# Side-chain swaps in a minibinder against an Actinomycetes calcium-binding protein

The target is a calcium-binding protein from Actinomycetes.

Target sequence: MEPSDLDRVVEAVVVDAYGDDEEYVAFLTVLQEETQLPAAATLLGVPVTVTGFDYTDPARGLIATCRGPRETGEVSLADLAFPPDTVTAWIHAAYRHHLGLPPFPARPRPEWNWPA

Starting binder sequence: SRKRTKRKLKVLIKIAELKGYDDLAESAEKALEALKEGDIKKARKIMKKFEKEAPKYGFDSRNPRKMIKKAIKYLENLEDDDDDN

All structures and outcomes here are computed rather than measured, with each effect drawn from a comparison of predicted interfaces.

## The middle of helix 1 and a site on helix 4

Q: Binder I15 rests against target D21, E22 and V25. Would I15L be expected to improve on the parent, the best design so far?

A: No, an equivalent binder is predicted, so the starting design remains the parent. Leucine keeps target D21 and E22 but loses V25, while binder K14 gains a hydrogen bond to the backbone of target Y55. The two similar side chains seem interchangeable here.

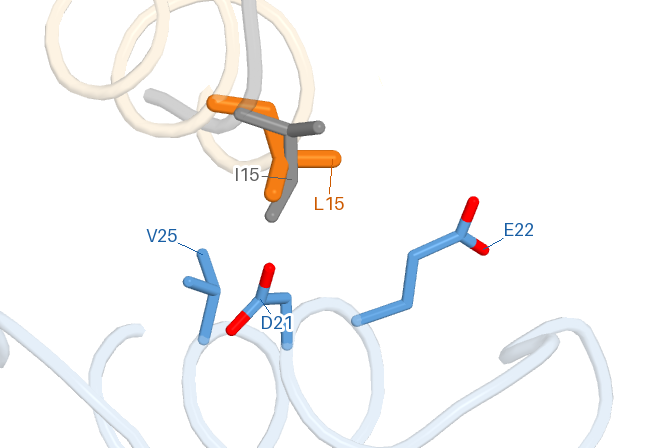
I15L beside target D21, E22 and V25, with the old side chain gray, the new one orange and target residues blue. Here and below, any dashes link polar atoms that lie close in one sampled model; the text counts only contacts that most of the models share.

Q: Binder V11 touches target V25. Does V11F give better predicted affinity than the parent has?

A: No, about equal. The ring reaches target E22, V25 and A26, but contacts elsewhere go, including the salt bridge from binder R4 to target D16. Gains and losses may cancel.

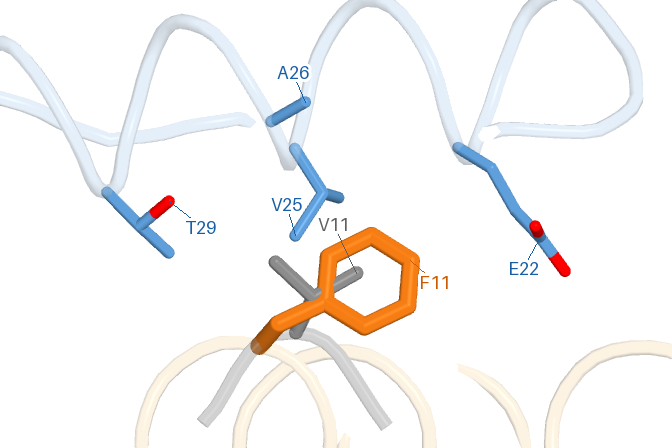
V11F with target E22, V25, A26 and T29.

Q: Binder N63, on helix 4, has no lasting contact with the target. How does N63W stack up against the parent on modelled binding?

A: Roughly level. Tryptophan finds no steady partner either, which may be why it matters little, although binder R7 and I15 lose some contacts.

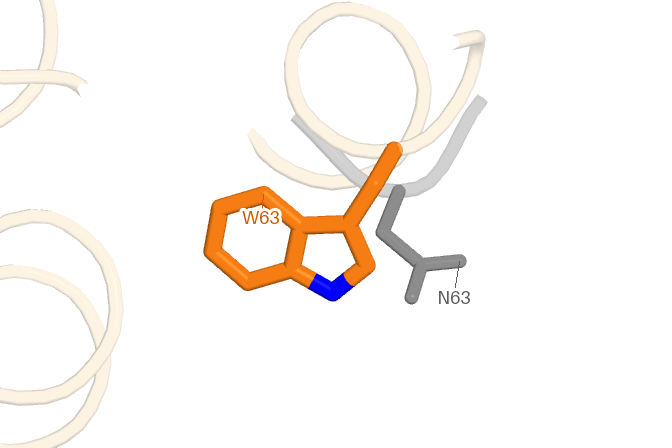
N63W, with the old binder laid onto the new pose and no target residue near enough to draw.

Q: Binder K8 forms a salt bridge with target D16, and binder V11 meets target V25. Would ordering K8R/V11A give me a better binder?

A: No, the prediction is an equivalent one. Arginine keeps the bridge, while alanine only grazes target V25 and T29. Binder K3 gains salt bridges to target E33 and E34, perhaps offsetting the one binder R4 loses to target D16.

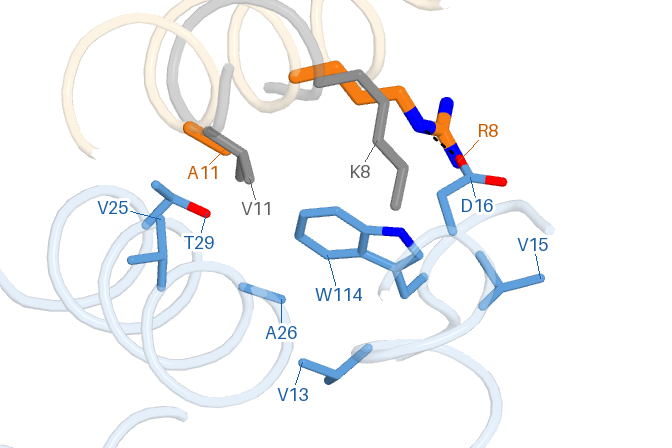
K8R/V11A with target residues including D16, V25 and T29.

Q: Binder K10 lies against target T29 and pairs with target E33. Does K10R raise the computed affinity?

A: No, it stays about equal. Arginine keeps both interactions and also leans on target E33, so either positive side chain appears to serve.

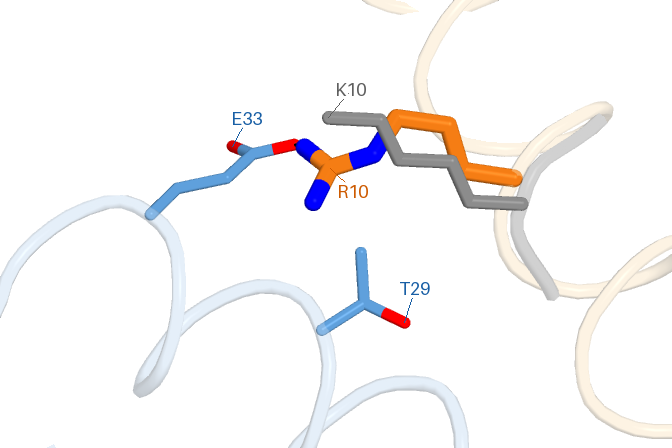
K10R with target T29 and E33.

## Helix 1 near target D21 and Y55

Q: Binder R4 bridges to target D16 and touches P115 and A116, while binder I15 meets target D21, E22 and V25. Where does R4A/I15W stand on predicted binding?

A: Behind the parent. The mutant cannot be placed reliably on the target, so its contacts are unknown. The removed charge, the bulky ring or both could be responsible.

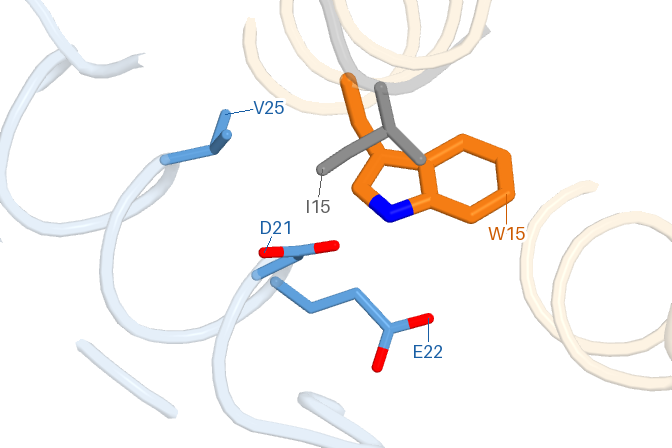
I15W with target D21, E22 and V25.

Q: Would I15H alone, replacing the same isoleucine beside target D21, E22 and V25, make a better binder?

A: No, a worse one is predicted, with an uncertain pose. Despite the nearby acids, this site may prefer an aliphatic chain, which can lie along their carbon atoms, to a polar ring.

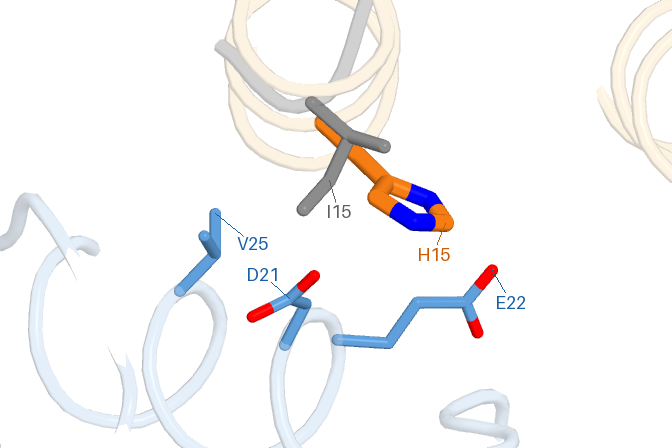
I15H with target D21, E22 and V25.

Q: Binder L18 sits against target Y55 and T56. Does L18W improve on the parent's expected affinity?

A: No, predicted affinity is poorer. No dependable pose emerges, but tryptophan may be too large for the space leucine fills.

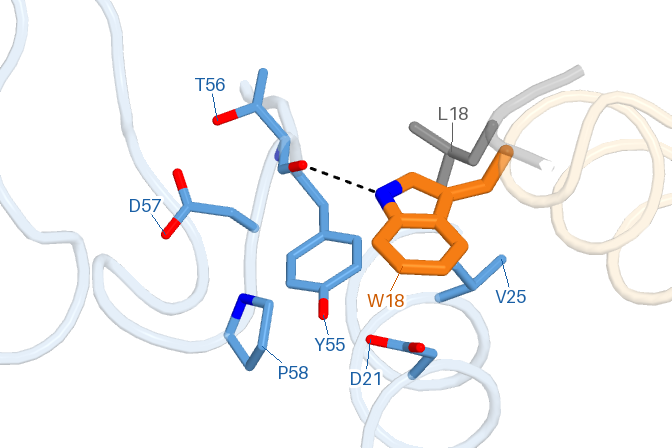
L18W with target residues including Y55, T56, D57 and P58.

Q: Binder L18 contacts target Y55 and T56, and binder Y74, on helix 4, contacts target D16. How does L18F/Y74I compare on modelled binding?

A: It falls behind the parent, and its placement is unclear. A poor fit for rings at position 18 would agree with L18W, but the tyrosine swap could also contribute.

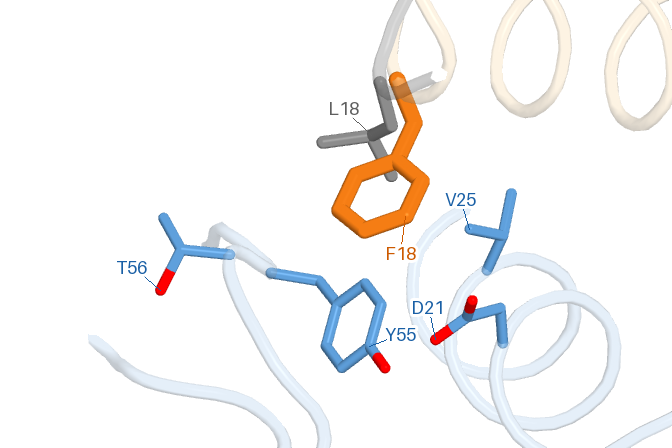
L18F with target D21, V25, Y55 and T56.

## Helix 1 facing target E33 and D54

Q: Binder R7 bridges to target E33 and E34 and touches T29 and W114, while binder K10 also engages target T29 and E33. Would R7Y/K10D be a better binder to order?

A: No, it is predicted to be worse, with no trustworthy pose. Removing two positive charges and adding a negative one probably suits this acidic patch badly, though the swaps cannot be judged separately.

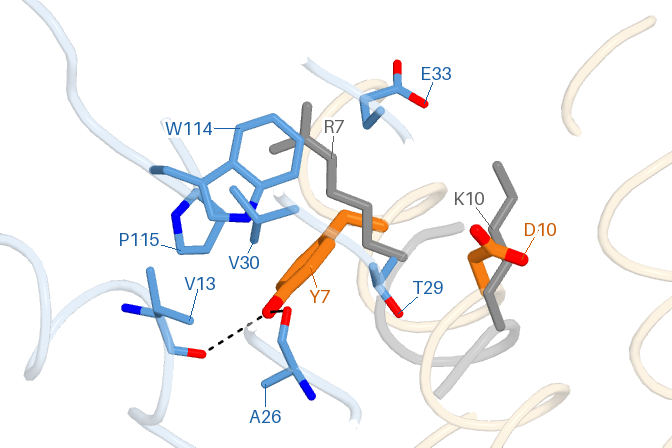
R7Y/K10D with target residues including T29, E33 and W114.

Q: Binder K14 lies along target V25 and forms a salt bridge with target D54. Does K14I give better computed affinity?

A: No, poorer. Its contacts are unresolved, but isoleucine cannot pair with an aspartate, so the missing bridge is a likely cause.

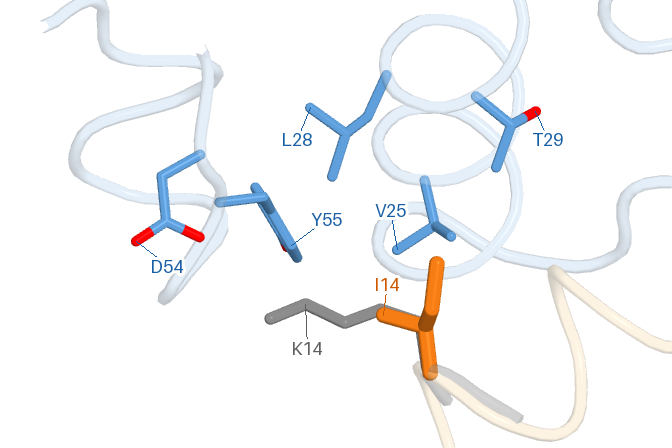
K14I with target V25, L28, T29, D54 and Y55.

Q: Binder R7 engages target T29, E33, E34 and W114, and binder Y74 touches target D16. How does R7P/Y74F fare on predicted binding?

A: It trails the parent and has no settled pose. Proline removes the charge and tends to disrupt helices, making it the likelier cause, though this pair alone cannot show that.

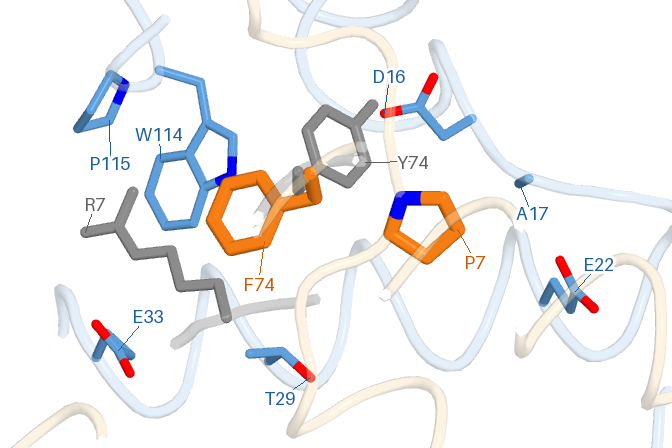
R7P/Y74F laid onto the earlier design's pose, with target residues including D16, E33 and W114.

Q: Would R7K, at that same site beside target E33, E34 and W114, give me a better binder?

A: No, an equivalent one is expected. Lysine loses the salt bridges but keeps target W114 and hydrogen-bonds to the backbone of target V13. A long positive side chain may matter more here than any particular pairing.

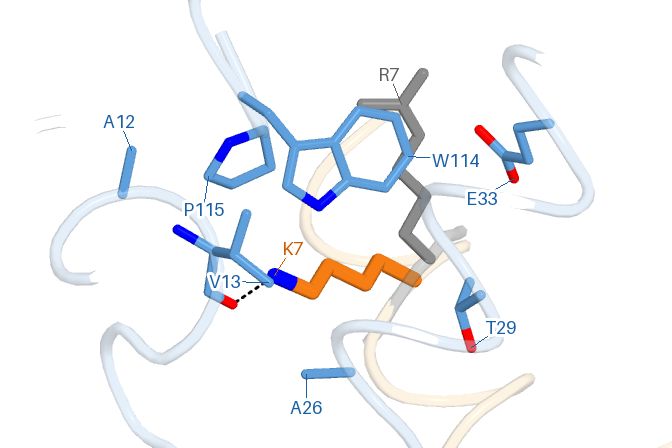
R7K with target residues including V13, E33 and W114.

## Binder positions 15 and 18

Q: The parent is still the starting design, with I15 against target D21, E22 and V25. Does I15M give it better affinity?

A: Yes, predicted affinity is better, and this mutant becomes the parent. Methionine touches the same residues, while binder K3 gains a salt bridge to target E34 and binder K70 leaves target Y18. The contacts do not clearly explain the gain, though an unbranched, flexible chain may fit the surface more comfortably.

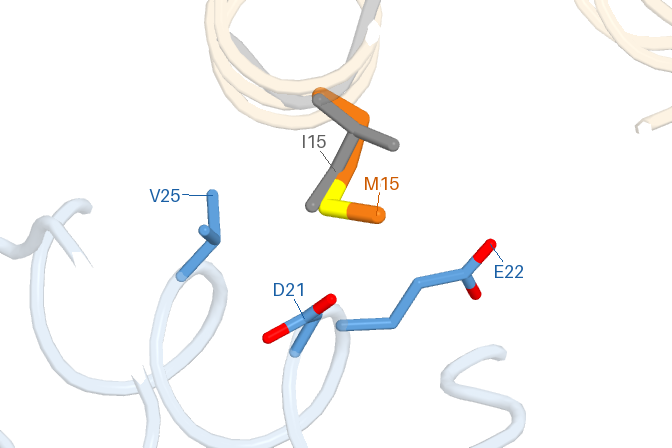
I15M with target D21, E22 and V25.

Q: Binder S1 hydrogen-bonds to the backbone of target A116, and binder L18 meets target Y55 and T56. How does S1T/L18H stack up on modelled binding?

A: Far behind the parent, with no reliable placement. Histidine may spoil leucine's nonpolar contact, but its effect is not separated from that of S1T.

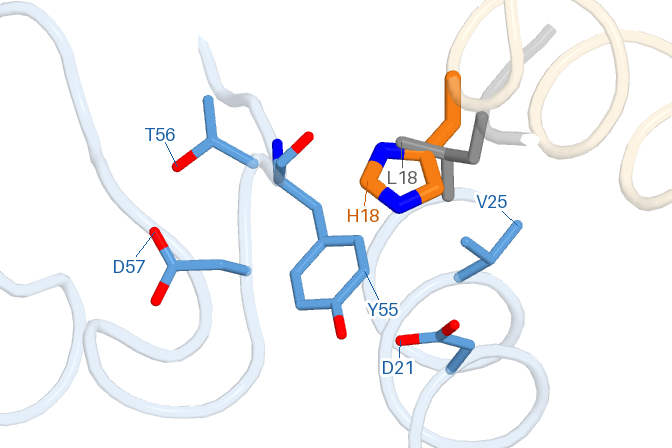
L18H with target D21, V25, Y55, T56 and D57.

Q: Would L18Q alone, replacing the leucine against target Y55 and T56, make a better binder?

A: No, a far worse one is predicted, again without a clear pose. Glutamine is near leucine in size but polar. Together with the ring swaps, this suggests the site needs both modest size and nonpolar character.

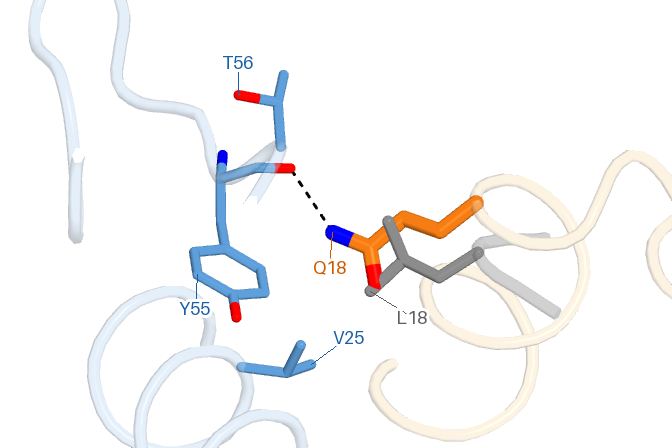
L18Q with target V25, Y55 and T56.

## Around target D16 and Y18

Q: Binder K8 makes a salt bridge with target D16. Does K8L give better affinity than the parent has?

A: Yes, far better predicted affinity, and K8L joins I15M in the parent. Leucine only brushes target D16, but binder R4, R7 and N63 gain contacts with target V15, V30 and Y18 respectively, while binder V11 loses target T29. Since leucine itself touches so little, the benefit may come from letting the binder settle differently.

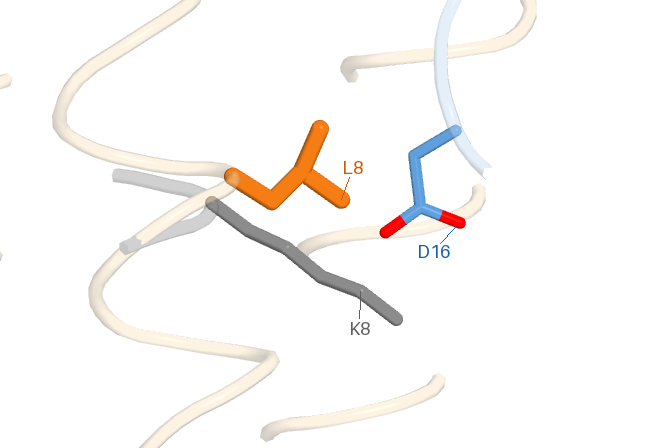
K8L with target D16.

Q: In this parent, binder Y74 rests on target D16 and hydrogen-bonds to it. Where does Y74F stand on computed binding?

A: Roughly level, so tyrosine stays. Phenylalanine loses the hydrogen bond and scarcely reaches target D16, suggesting the hydroxyl is dispensable. That also points toward proline as the trouble in R7P/Y74F, although the parent differed.

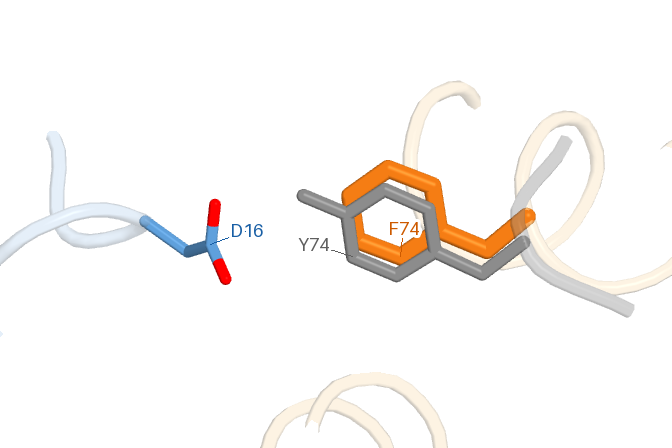
Y74F with target D16.

Q: Binder K3 bridges to target E34, and binder M67, on helix 4, lies against target Y18 and E22. Would ordering K3S/M67S give me a better binder?

A: Yes, a better binder is predicted, and both swaps are kept. Binder S3 has no steady partner, binder S67 hydrogen-bonds to target E22, and binder M15 loses touch with target V25. The new hydrogen bond may help, but neither swap is tested alone.

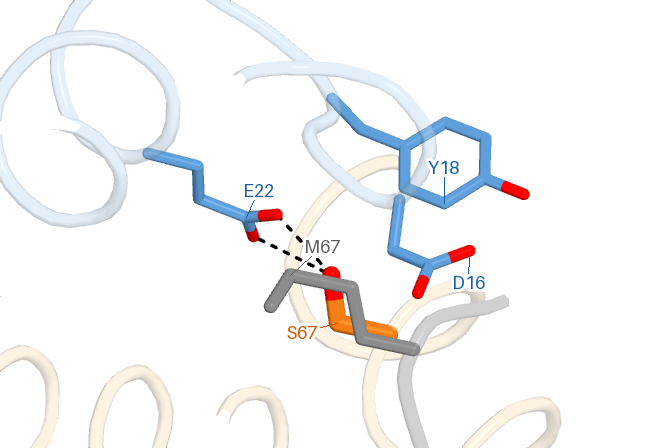
M67S with target D16, Y18 and E22.

## The interface as a whole

The best design overall carries K3S/K8L/I15M/M67S. Its interface is modelled with confidence, and its predicted binding is far better than the starting design's.

Final binder sequence: SRSRTKRLLKVLIKMAELKGYDDLAESAEKALEALKEGDIKKARKIMKKFEKEAPKYGFDSRNPRKSIKKAIKYLENLEDDDDDN

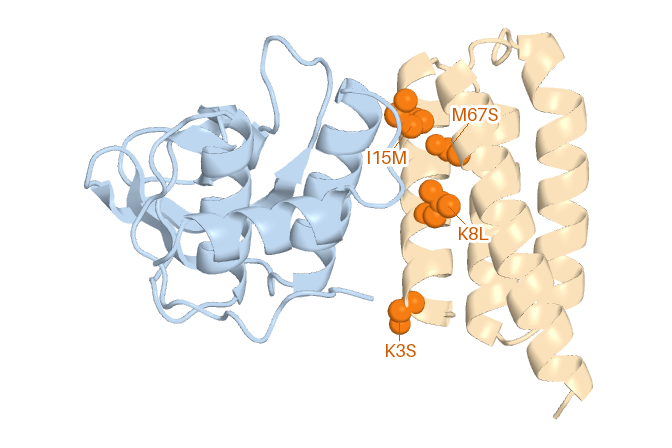
The final complex, with the target pale blue, the binder pale orange and side chains that differ from the start as orange spheres.

Q: What does this target want from a binder?

A: The predictions favor a helix 1 that offers long positive side chains to the target's acids: binder R4 to target D16, binder R7 and K10 to target E33, and binder K14 to target D54. Lysine and arginine both serve at positions 7 and 10. Among these charges they favor nonpolar side chains without rings: leucine at 8, even at the cost of a salt bridge, methionine at 15 against target D21 and E22, and leucine at 18 against target Y55 and T56. Binder position 11 tolerates a range of sizes.

On helix 4, binder N63, K66 and K70 gather around target Y18, and binder K70 and Y74 meet target D16, with phenylalanine also acceptable at 74. Serine at 67, facing target E22, is favored in combination with serine at 3.

The predictions argue against rings or polar residues at binder positions 15 and 18, stripping positive charge from position 14 or from 7 and 10 together, and, probably, proline within helix 1.